The target is an Abi family protein from Lachnospiraceae, and the sequence shown may be just one domain of it.

Target sequence: MQTPKKFSSFSDQVFWISDEKGIKIKDREYAEEMLRQIGYFPLMGGYKHLFRISNTKKYKVGTSFEEIVSLYKFDAELRELFFKYLLQIERQMRSLMSYYFTEMYGTVSICSH

The binder is a 72-residue minibinder that meets the target mainly through its first two helices.

Starting design: MPSIKDILKDAFRQFRKQVREFIKNNSNSGTLNEIAVRLGLKLLRKFRDLPPDEFDFDDFDEEILELLRRLR

Backbone model:
């Protein structure tokens, strides 16, 4: 039995996760809303391997969709923090390089004349 | 005007805070909390390749790993 190629409703996606993947869904309305907001692939394609039994397509006993969502949100928050501080460091590095280039250029200019 | 060392110190505090809050909110799932700690450590370690005058990353690794041990 194959799913339609063009469209799967969020309700269909919830049934696929529950029935085909064997992942527990504690709150179907919440699961549909998370699929709407985030998308099937980012949730299932990005994090499913962390909950699988090694070398199988089976998930660890008690794995729930809500756990996968919680991990996704946590990972996204950490990546946002990482980029926030990476940008601050990059800006500071540009400022330091510009400062030292000016000091070095002025020193070289004095020596060259 | 914050130094790169000050920026790194603040980053470590915020990453540690986020990991601790996640573990507190999900204390009944040891698998989920172990994964969260490993993700936090992975991101913190990406800062090791930044300029000299860095904070001691090994001390933070031990603190986070000790937090994971206490959750067992």
């Amino acid at each position: 039995m194959q799913t339609p190629k063009k469209f799967s409703s969020f309700s269909d996606q919830v049934f696929w996760i529950s029935d085909e993947k064997g992942i527990k869904i504690k709150d179907r309305e919440y699961a549909e809303e998370m699929l709407r907001q985030i998308g099937y692939f980012p949730l299932m394609g990005g994090y499913k391997h962390l909950f699988r039994i090694s070398n199988t397509k089976k998930y660890k006993v008690g794995t729930s969709f809500e756990e996968i969502v919680s991990l996704y949100k946590f990972d996204a928050e950490l990546r946002e923090l990482f980029f926030k501080y990476l940008l601050q460091i990059e800006r500071q590095m540009r400022s330091l390089m510009s400062y030292y280039f000016t000091e070095m250029y002025g020193t070289v200019s004095i020596c060259s004349h | 005007m914050p130094s790169i060392k000050d920026i790194l110190k603040d980053a470590f505090r915020q990453f540690r805070k986020q990991v601790r809050e996640f573990i507190k909110n999900n204390s009944n799932s040891g698998t989920l909390n172990e994964i969260a700690v490993r993700l936090g450590l992975k991101l913190l370690r990406k800062f090791r390749d930044l300029p000299p005058d860095e904070f001691d990353f090994d001390d933070f690794d031990e603190e986070i790993l000790e937090l994971l041990r206490r959750l067992r």

The site is a largely helical surface where target residues such as Phe74, Leu78, Leu81, Phe82, Tyr85 and Ile89 lie among the acidic Glu67, Asp75, Glu77 and Glu90. All structures and outcomes here are computed, and none has been checked by experiment. Each design is compared with the reference, the best design so far, beginning with the starting design.

## Design 1: Q14I and F22V

In the binder's first helix, Gln14 rests against the target's Leu81 and Tyr85, and Phe22 against Ser70 and Phe74. Do Q14I and F22V improve binding?

Prediction: No, a large regression. The model cannot place the binder reliably. Valine may be too short to replace the ring, and both new residues are β-branched, which helices disfavor. Either edit could be responsible.

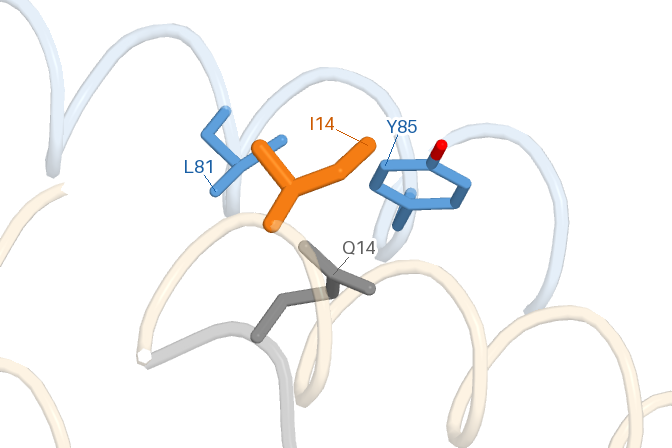
Q14I beside Leu81 and Tyr85, with the old side chain gray, the new one orange and target residues blue. Throughout, dashed lines are the polar contacts of just the one model drawn; the text goes by what most predictions agree on, which may be fewer bonds.

## Design 2: P51Y and P52K

In the binder's second helix, Pro51 grazes the target's Met93, while Pro52 has no lasting contact. What is the expected outcome of P51Y with P52K?

Prediction: Probably improved binding. Tyr51 lies against Leu86 and Ile89 and hydrogen-bonds to Glu90, while Lys52 stays clear of the target. The ring plausibly extends the nonpolar interface, though removing two prolines may also help the helix. This design becomes the reference.

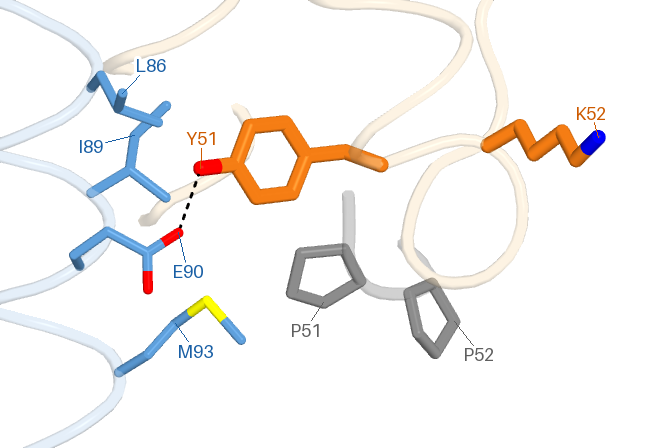
P51Y and P52K near target Leu86, Ile89, Glu90 and Met93, with the old binder laid onto the new pose.

## Design 3: A11E and Y51E

Binder Ala11 sits against the target's Tyr85, and Tyr51 meets Leu86, Ile89 and Glu90. Would one anticipate weaker binding with A11E and Y51E?

Prediction: Yes, much weaker binding is anticipated. No dependable complex emerges. Both edits put charge against nonpolar surface, and Glu51 might also repel Glu90, so either could explain the loss.

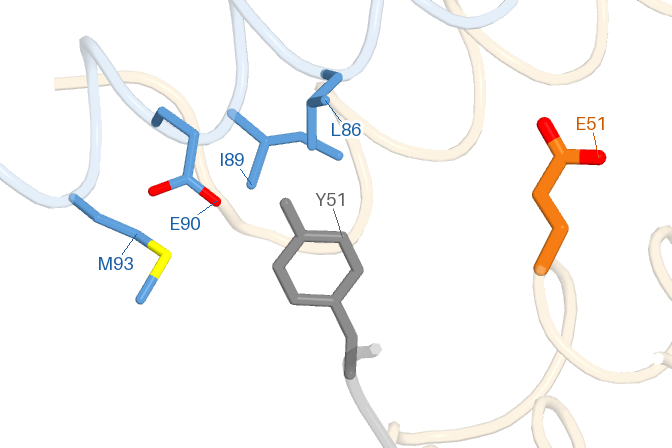
Y51E laid onto the earlier pose, beside target Leu86, Ile89, Glu90 and Met93.

## Design 4: F15M and L39Y

Binder Phe15 touches the target's Leu78, Leu81 and Phe82, and Leu39 touches Phe74 and Asp75. Which direction does binding move with F15M and L39Y?

Prediction: Downward. Tyr39 hydrogen-bonds to Asp75 but leaves Phe74, and Met15 loses Leu78. The binder's Ile4, Leu32 and Ala36 also shed contacts, and its Arg38 nears the like-charged target Lys60. Looser packing may outweigh the new bond.

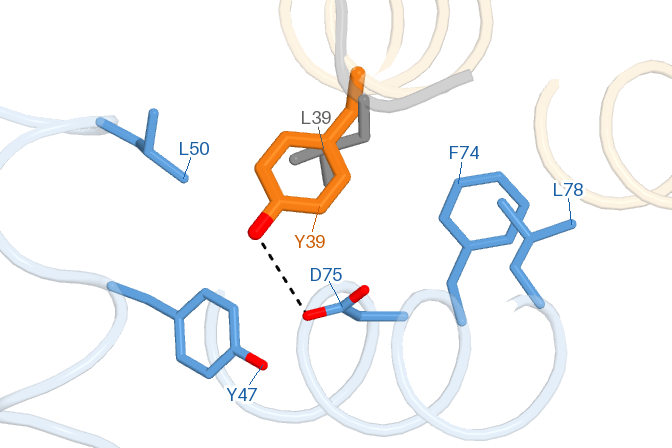
L39Y among target Tyr47, Leu50, Phe74, Asp75 and Leu78.

## Design 5: Q14E and K42R

Binder Gln14 leans on the target's Tyr85, and Lys42 has no regular partner. Could you tell me whether Q14E with K42R improves affinity?

Prediction: No, affinity is steady. Glu14 touches Leu81 and Tyr85, and Arg42 forms a salt bridge with Asp75, but binder Asp10 loses its hydrogen bond to Tyr85. The gains and the loss may cancel.

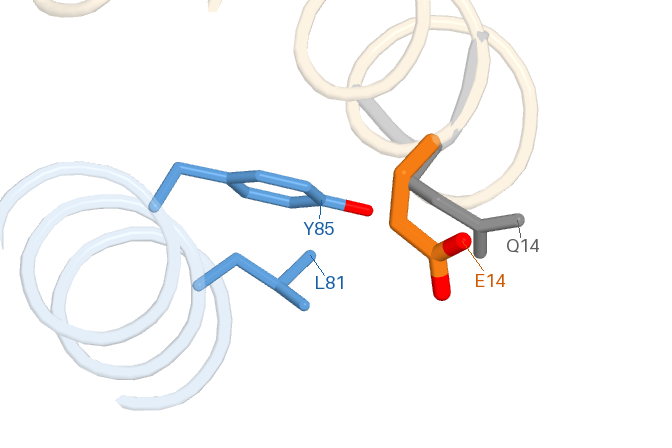
Q14E beside target Leu81 and Tyr85.

## Design 6: F15Q and F22R

Binder Phe15 covers the target's Leu78, Leu81 and Phe82, and Phe22 covers Ser70 and Phe74. Do F15Q and F22R give better affinity than the reference has?

Prediction: No, far poorer affinity. The binder's position becomes uncertain. Polar side chains presumably cover these oily patches badly, though the two edits' shares are unknown.

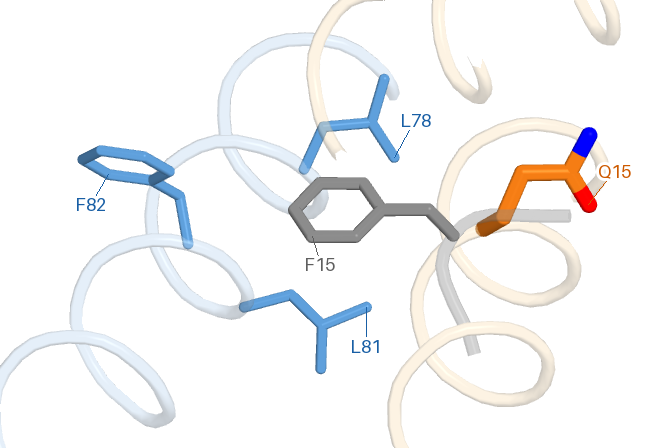
F15Q laid onto the earlier pose, beside target Leu78, Leu81 and Phe82.

## Design 7: P2L

Pro2, in the binder's opening loop, hydrogen-bonds through its backbone to the target's Gln92. Does P2L represent an improvement?

Prediction: No; binding is neither better nor worse. Leu2 keeps no lasting contact, which suggests that this peripheral bond contributes little.

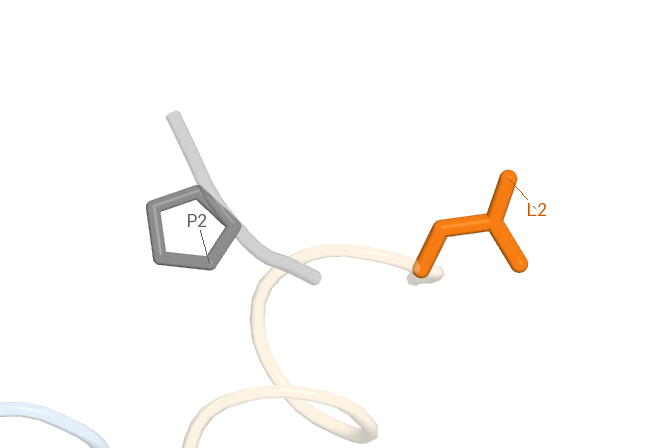
P2L with the old binder laid onto the new pose and no target residue close enough to draw.

## Design 8: P2K and R38H

Binder Pro2 has its backbone bond to the target's Gln92, while Arg38 in the second helix has no regular contact. What should we expect from P2K with R38H?

Prediction: Probably unchanged binding. Lys2 keeps the backbone bond and His38 finds no partner. Neither side chain appears to matter much to the interface.

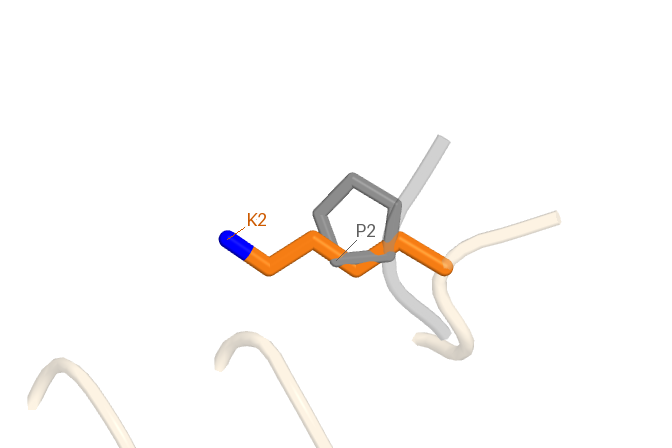
P2K, with no target residue close enough to draw.

## Design 9: S3V and Q14L

Binder Ser3, in the opening loop, brushes the target's Gln92, and Gln14 touches Tyr85. Would one anticipate S3V with Q14L to bind less well than the reference?

Prediction: Yes, weaker binding is anticipated. Leu14 reaches Leu81 as well as Tyr85, Val3 loses touch with the target, and Pro2 gives up its backbone bond. Design 7 loses that bond harmlessly, so the contacts leave this decline unexplained.

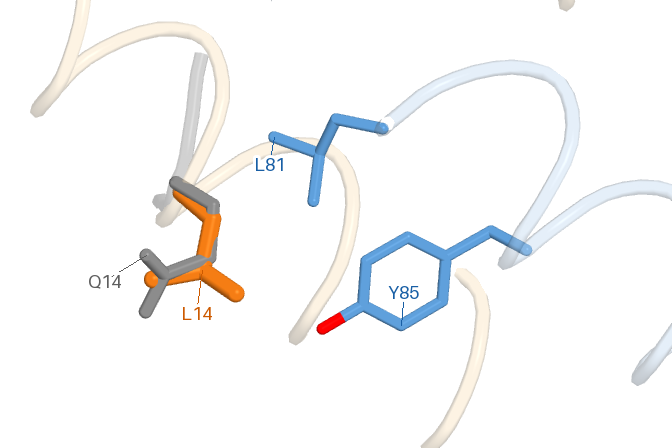
Q14L beside target Leu81 and Tyr85.

## Design 10: L43Q

Leu43, in the binder's second helix, lies against the target's Leu78 and Phe82. Which way does binding move with L43Q?

Prediction: Upward. Gln43 retains only Leu78, so the contacts do not account for the gain. Perhaps an amide better suits a spot near the target's charged Asp75 and Arg79. This design becomes the reference.

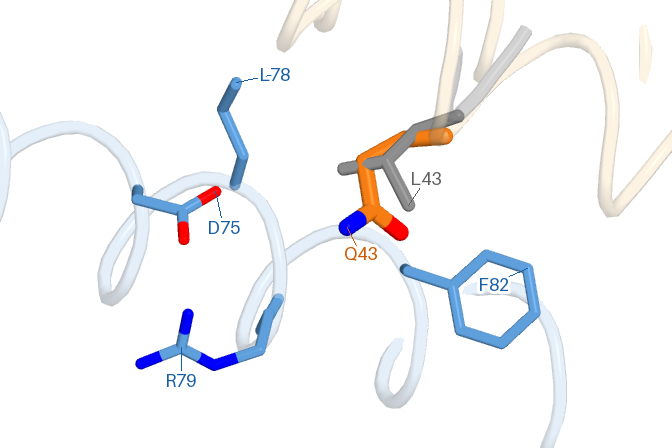
L43Q among target Asp75, Leu78, Arg79 and Phe82.

## Design 11: I35N

Ile35, also in the binder's second helix, nestles against the target's Leu50, Phe51 and Leu71. Could you say whether I35N improves affinity?

Prediction: No, affinity is steady. Asn35 keeps none of these contacts, so this patch seems less important than its nonpolar character suggests. The reference retains isoleucine.

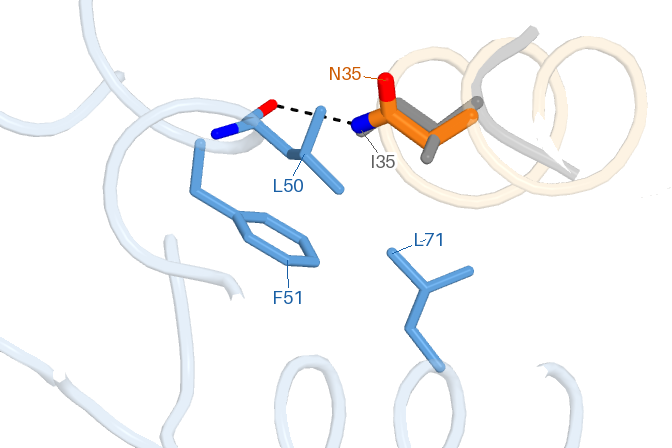
I35N near target Leu50, Phe51 and Leu71.

## Design 12: Q18I and L39Y

Binder Gln18 only skims the target's Phe74, Glu77, Leu78 and Leu81, while Leu39 touches Leu71, Phe74 and Asp75. Do Q18I and L39Y give better affinity than the reference has?

Prediction: Yes, better affinity. Ile18 settles against all four neighbors. Tyr39 meets Leu50 and hydrogen-bonds to Asp75, though binder Leu32 loses Leu71. Isoleucine plausibly fills a mostly nonpolar hollow, but neither edit is tested alone, and L39Y fares differently in Design 4's setting. Both edits enter the reference.

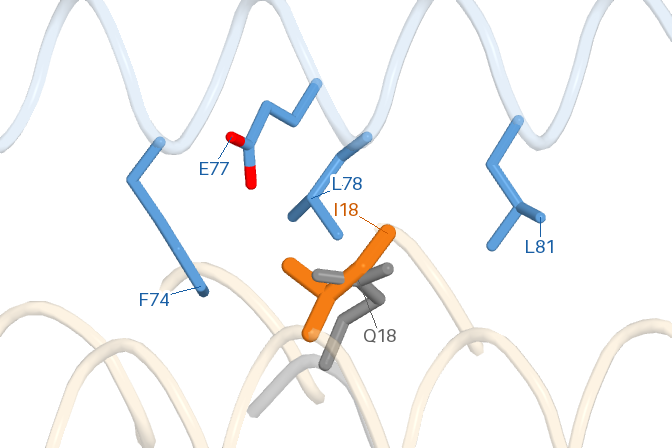
Q18I among target Phe74, Glu77, Leu78 and Leu81.

## Design 13: I18W

Binder Ile18 sits among the target's Phe74, Glu77, Leu78 and Leu81. Is I18W an improvement?

Prediction: No, a large regression. Trp18 hydrogen-bonds to Glu77 but loses Leu81, while binder Gln43 picks up Leu78. The broad ring probably fits this hollow poorly, and a hydrogen bond does not make up for it.

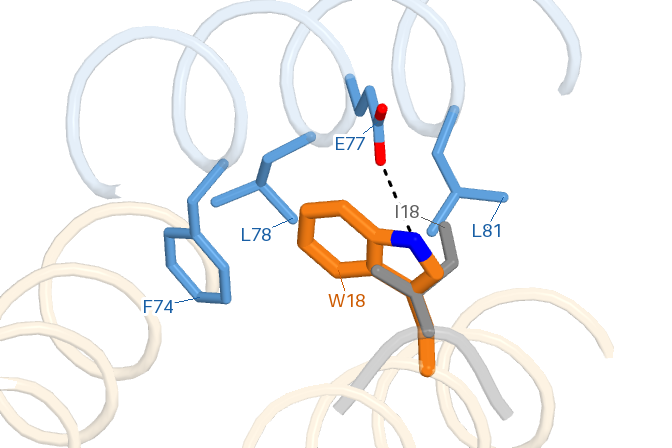
I18W among target Phe74, Glu77, Leu78 and Leu81.

## Design 14: L32G and K42R

In the binder's second helix, Leu32 touches the target's Phe51 and Glu67, and Lys42 has no regular partner. What is the expected outcome of L32G with K42R?

Prediction: Probably much diminished binding. Gly32 offers only a backbone hydrogen bond to Glu67, and Arg42 forms no salt bridge this time. Binder Asn26 gains a bond to Ser70, but Phe15, Ile18 and Ile35 each lose a nonpolar contact. Glycine, which removes packing and loosens helices, is the likelier cause, since Design 5 tolerates K42R.

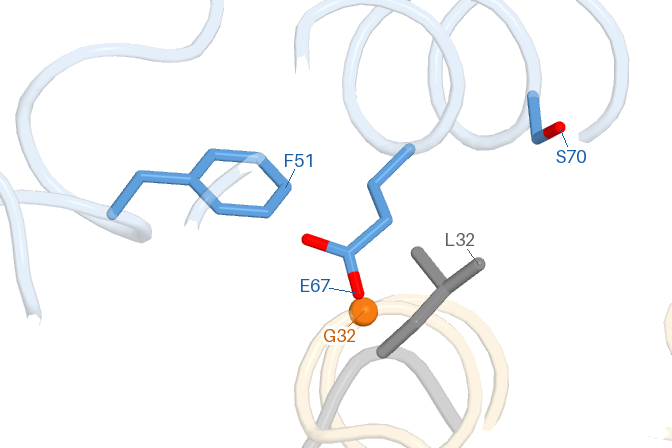
L32G near target Phe51, Glu67 and Ser70.

## Design 15: E21R and S29D

Glu21 in the binder's first helix has no lasting contact, while Ser29 in the following loop hydrogen-bonds to the target's Glu67. Would one anticipate weaker binding with E21R and S29D?

Prediction: No, comparable binding is anticipated. Arg21 forms a salt bridge with Glu77, while Asp29 rests against the like-charged Glu67. The effects could cancel, or both could be small.

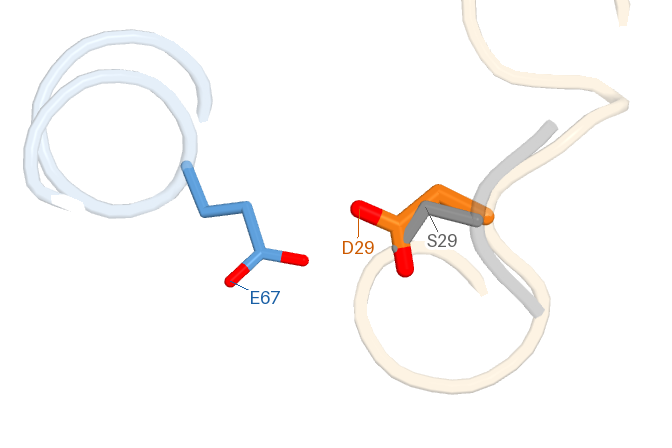
S29D beside target Glu67.

## Design 16: S29D

Here only binder Ser29, with its bond to the target's Glu67, changes. Which direction does binding move with S29D alone?

Prediction: Nowhere; it stays flat. Asp29 again sits near Glu67, apparently at little cost. By inference, Design 15's salt bridge adds little too, perhaps because water screens charges at the interface's edge.

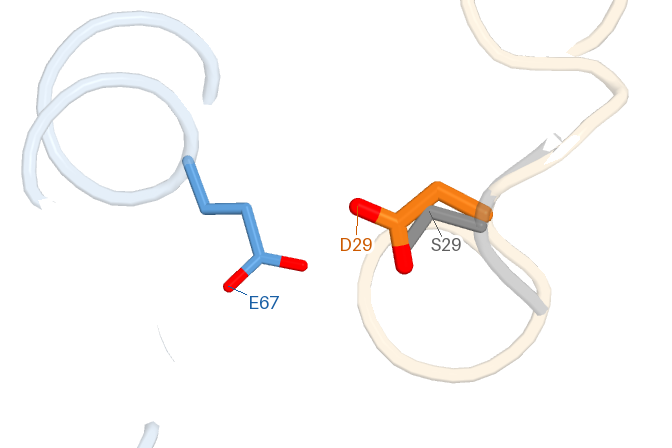
S29D as a single edit, beside target Glu67.

## Design 17: I18M and F47L

Binder Ile18 meets the target's Phe74, Glu77, Leu78 and Leu81, and Phe47 in the second helix meets Phe82 and Leu86. Could you tell me whether I18M with F47L improves affinity?

Prediction: No, affinity drops sharply. Met18 loses Leu81, and both Leu47 and binder Phe15 lose Phe82, although Gln43 gains Leu78 and Phe82. Thinner coverage of the site's center may be the cause, and either edit could contribute.

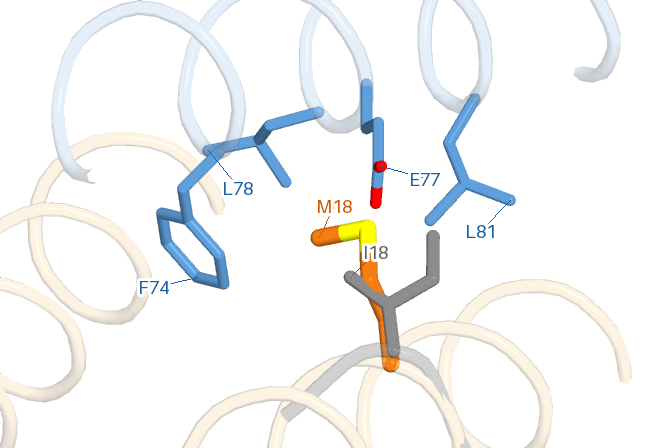
I18M among target Phe74, Glu77, Leu78 and Leu81.

## The final design

The best overall is Design 12, carrying Q18I, L39Y, L43Q, P51Y and P52K. It has a confidently modelled interface and is predicted to bind far better than the starting design.

Final sequence: MPSIKDILKDAFRQFRKIVREFIKNNSNSGTLNEIAVRYGLKQLRKFRDLYKDEFDFDDFDEEILELLRRLR

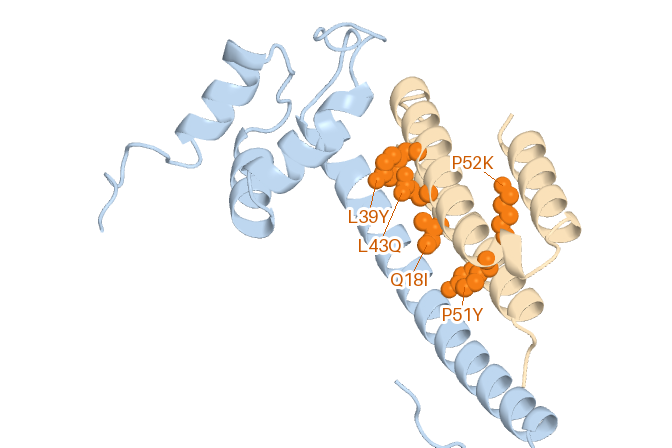
The final complex, with the target pale blue, the binder pale orange and side chains that differ from the start as orange spheres.

## What this target wants

The predictions favor well-fitted nonpolar coverage of the target's helical strip from Phe74 to Ile89. In the binder, that means a compact isoleucine at 18 and aromatic rings at 15, 22, 47 and 51, with Tyr51 reaching Leu86, Ile89 and Met93 in the final model. They also favor small Ala11 against Tyr85, Leu32 against Phe51, and Tyr39 bonding to Asp75 when accompanied by Ile18. Most of these preferences rest on paired edits, so individual credit is uncertain. Binder Ile4, Ile7 and Leu8 cover Ile89 too, but are untested.

Extra hydrophobicity is not always favored: glutamine is predicted to beat leucine at binder position 43, and 35 tolerates asparagine. Positions 2 and 29 accept the changes tried, and added salt bridges from 21 or 42 bring no evident gain.

The predictions argue against tryptophan at 18 and, less directly, against glycine at 32, acidic residues at 11 and 51, and smaller or polar replacements for the interface phenylalanines.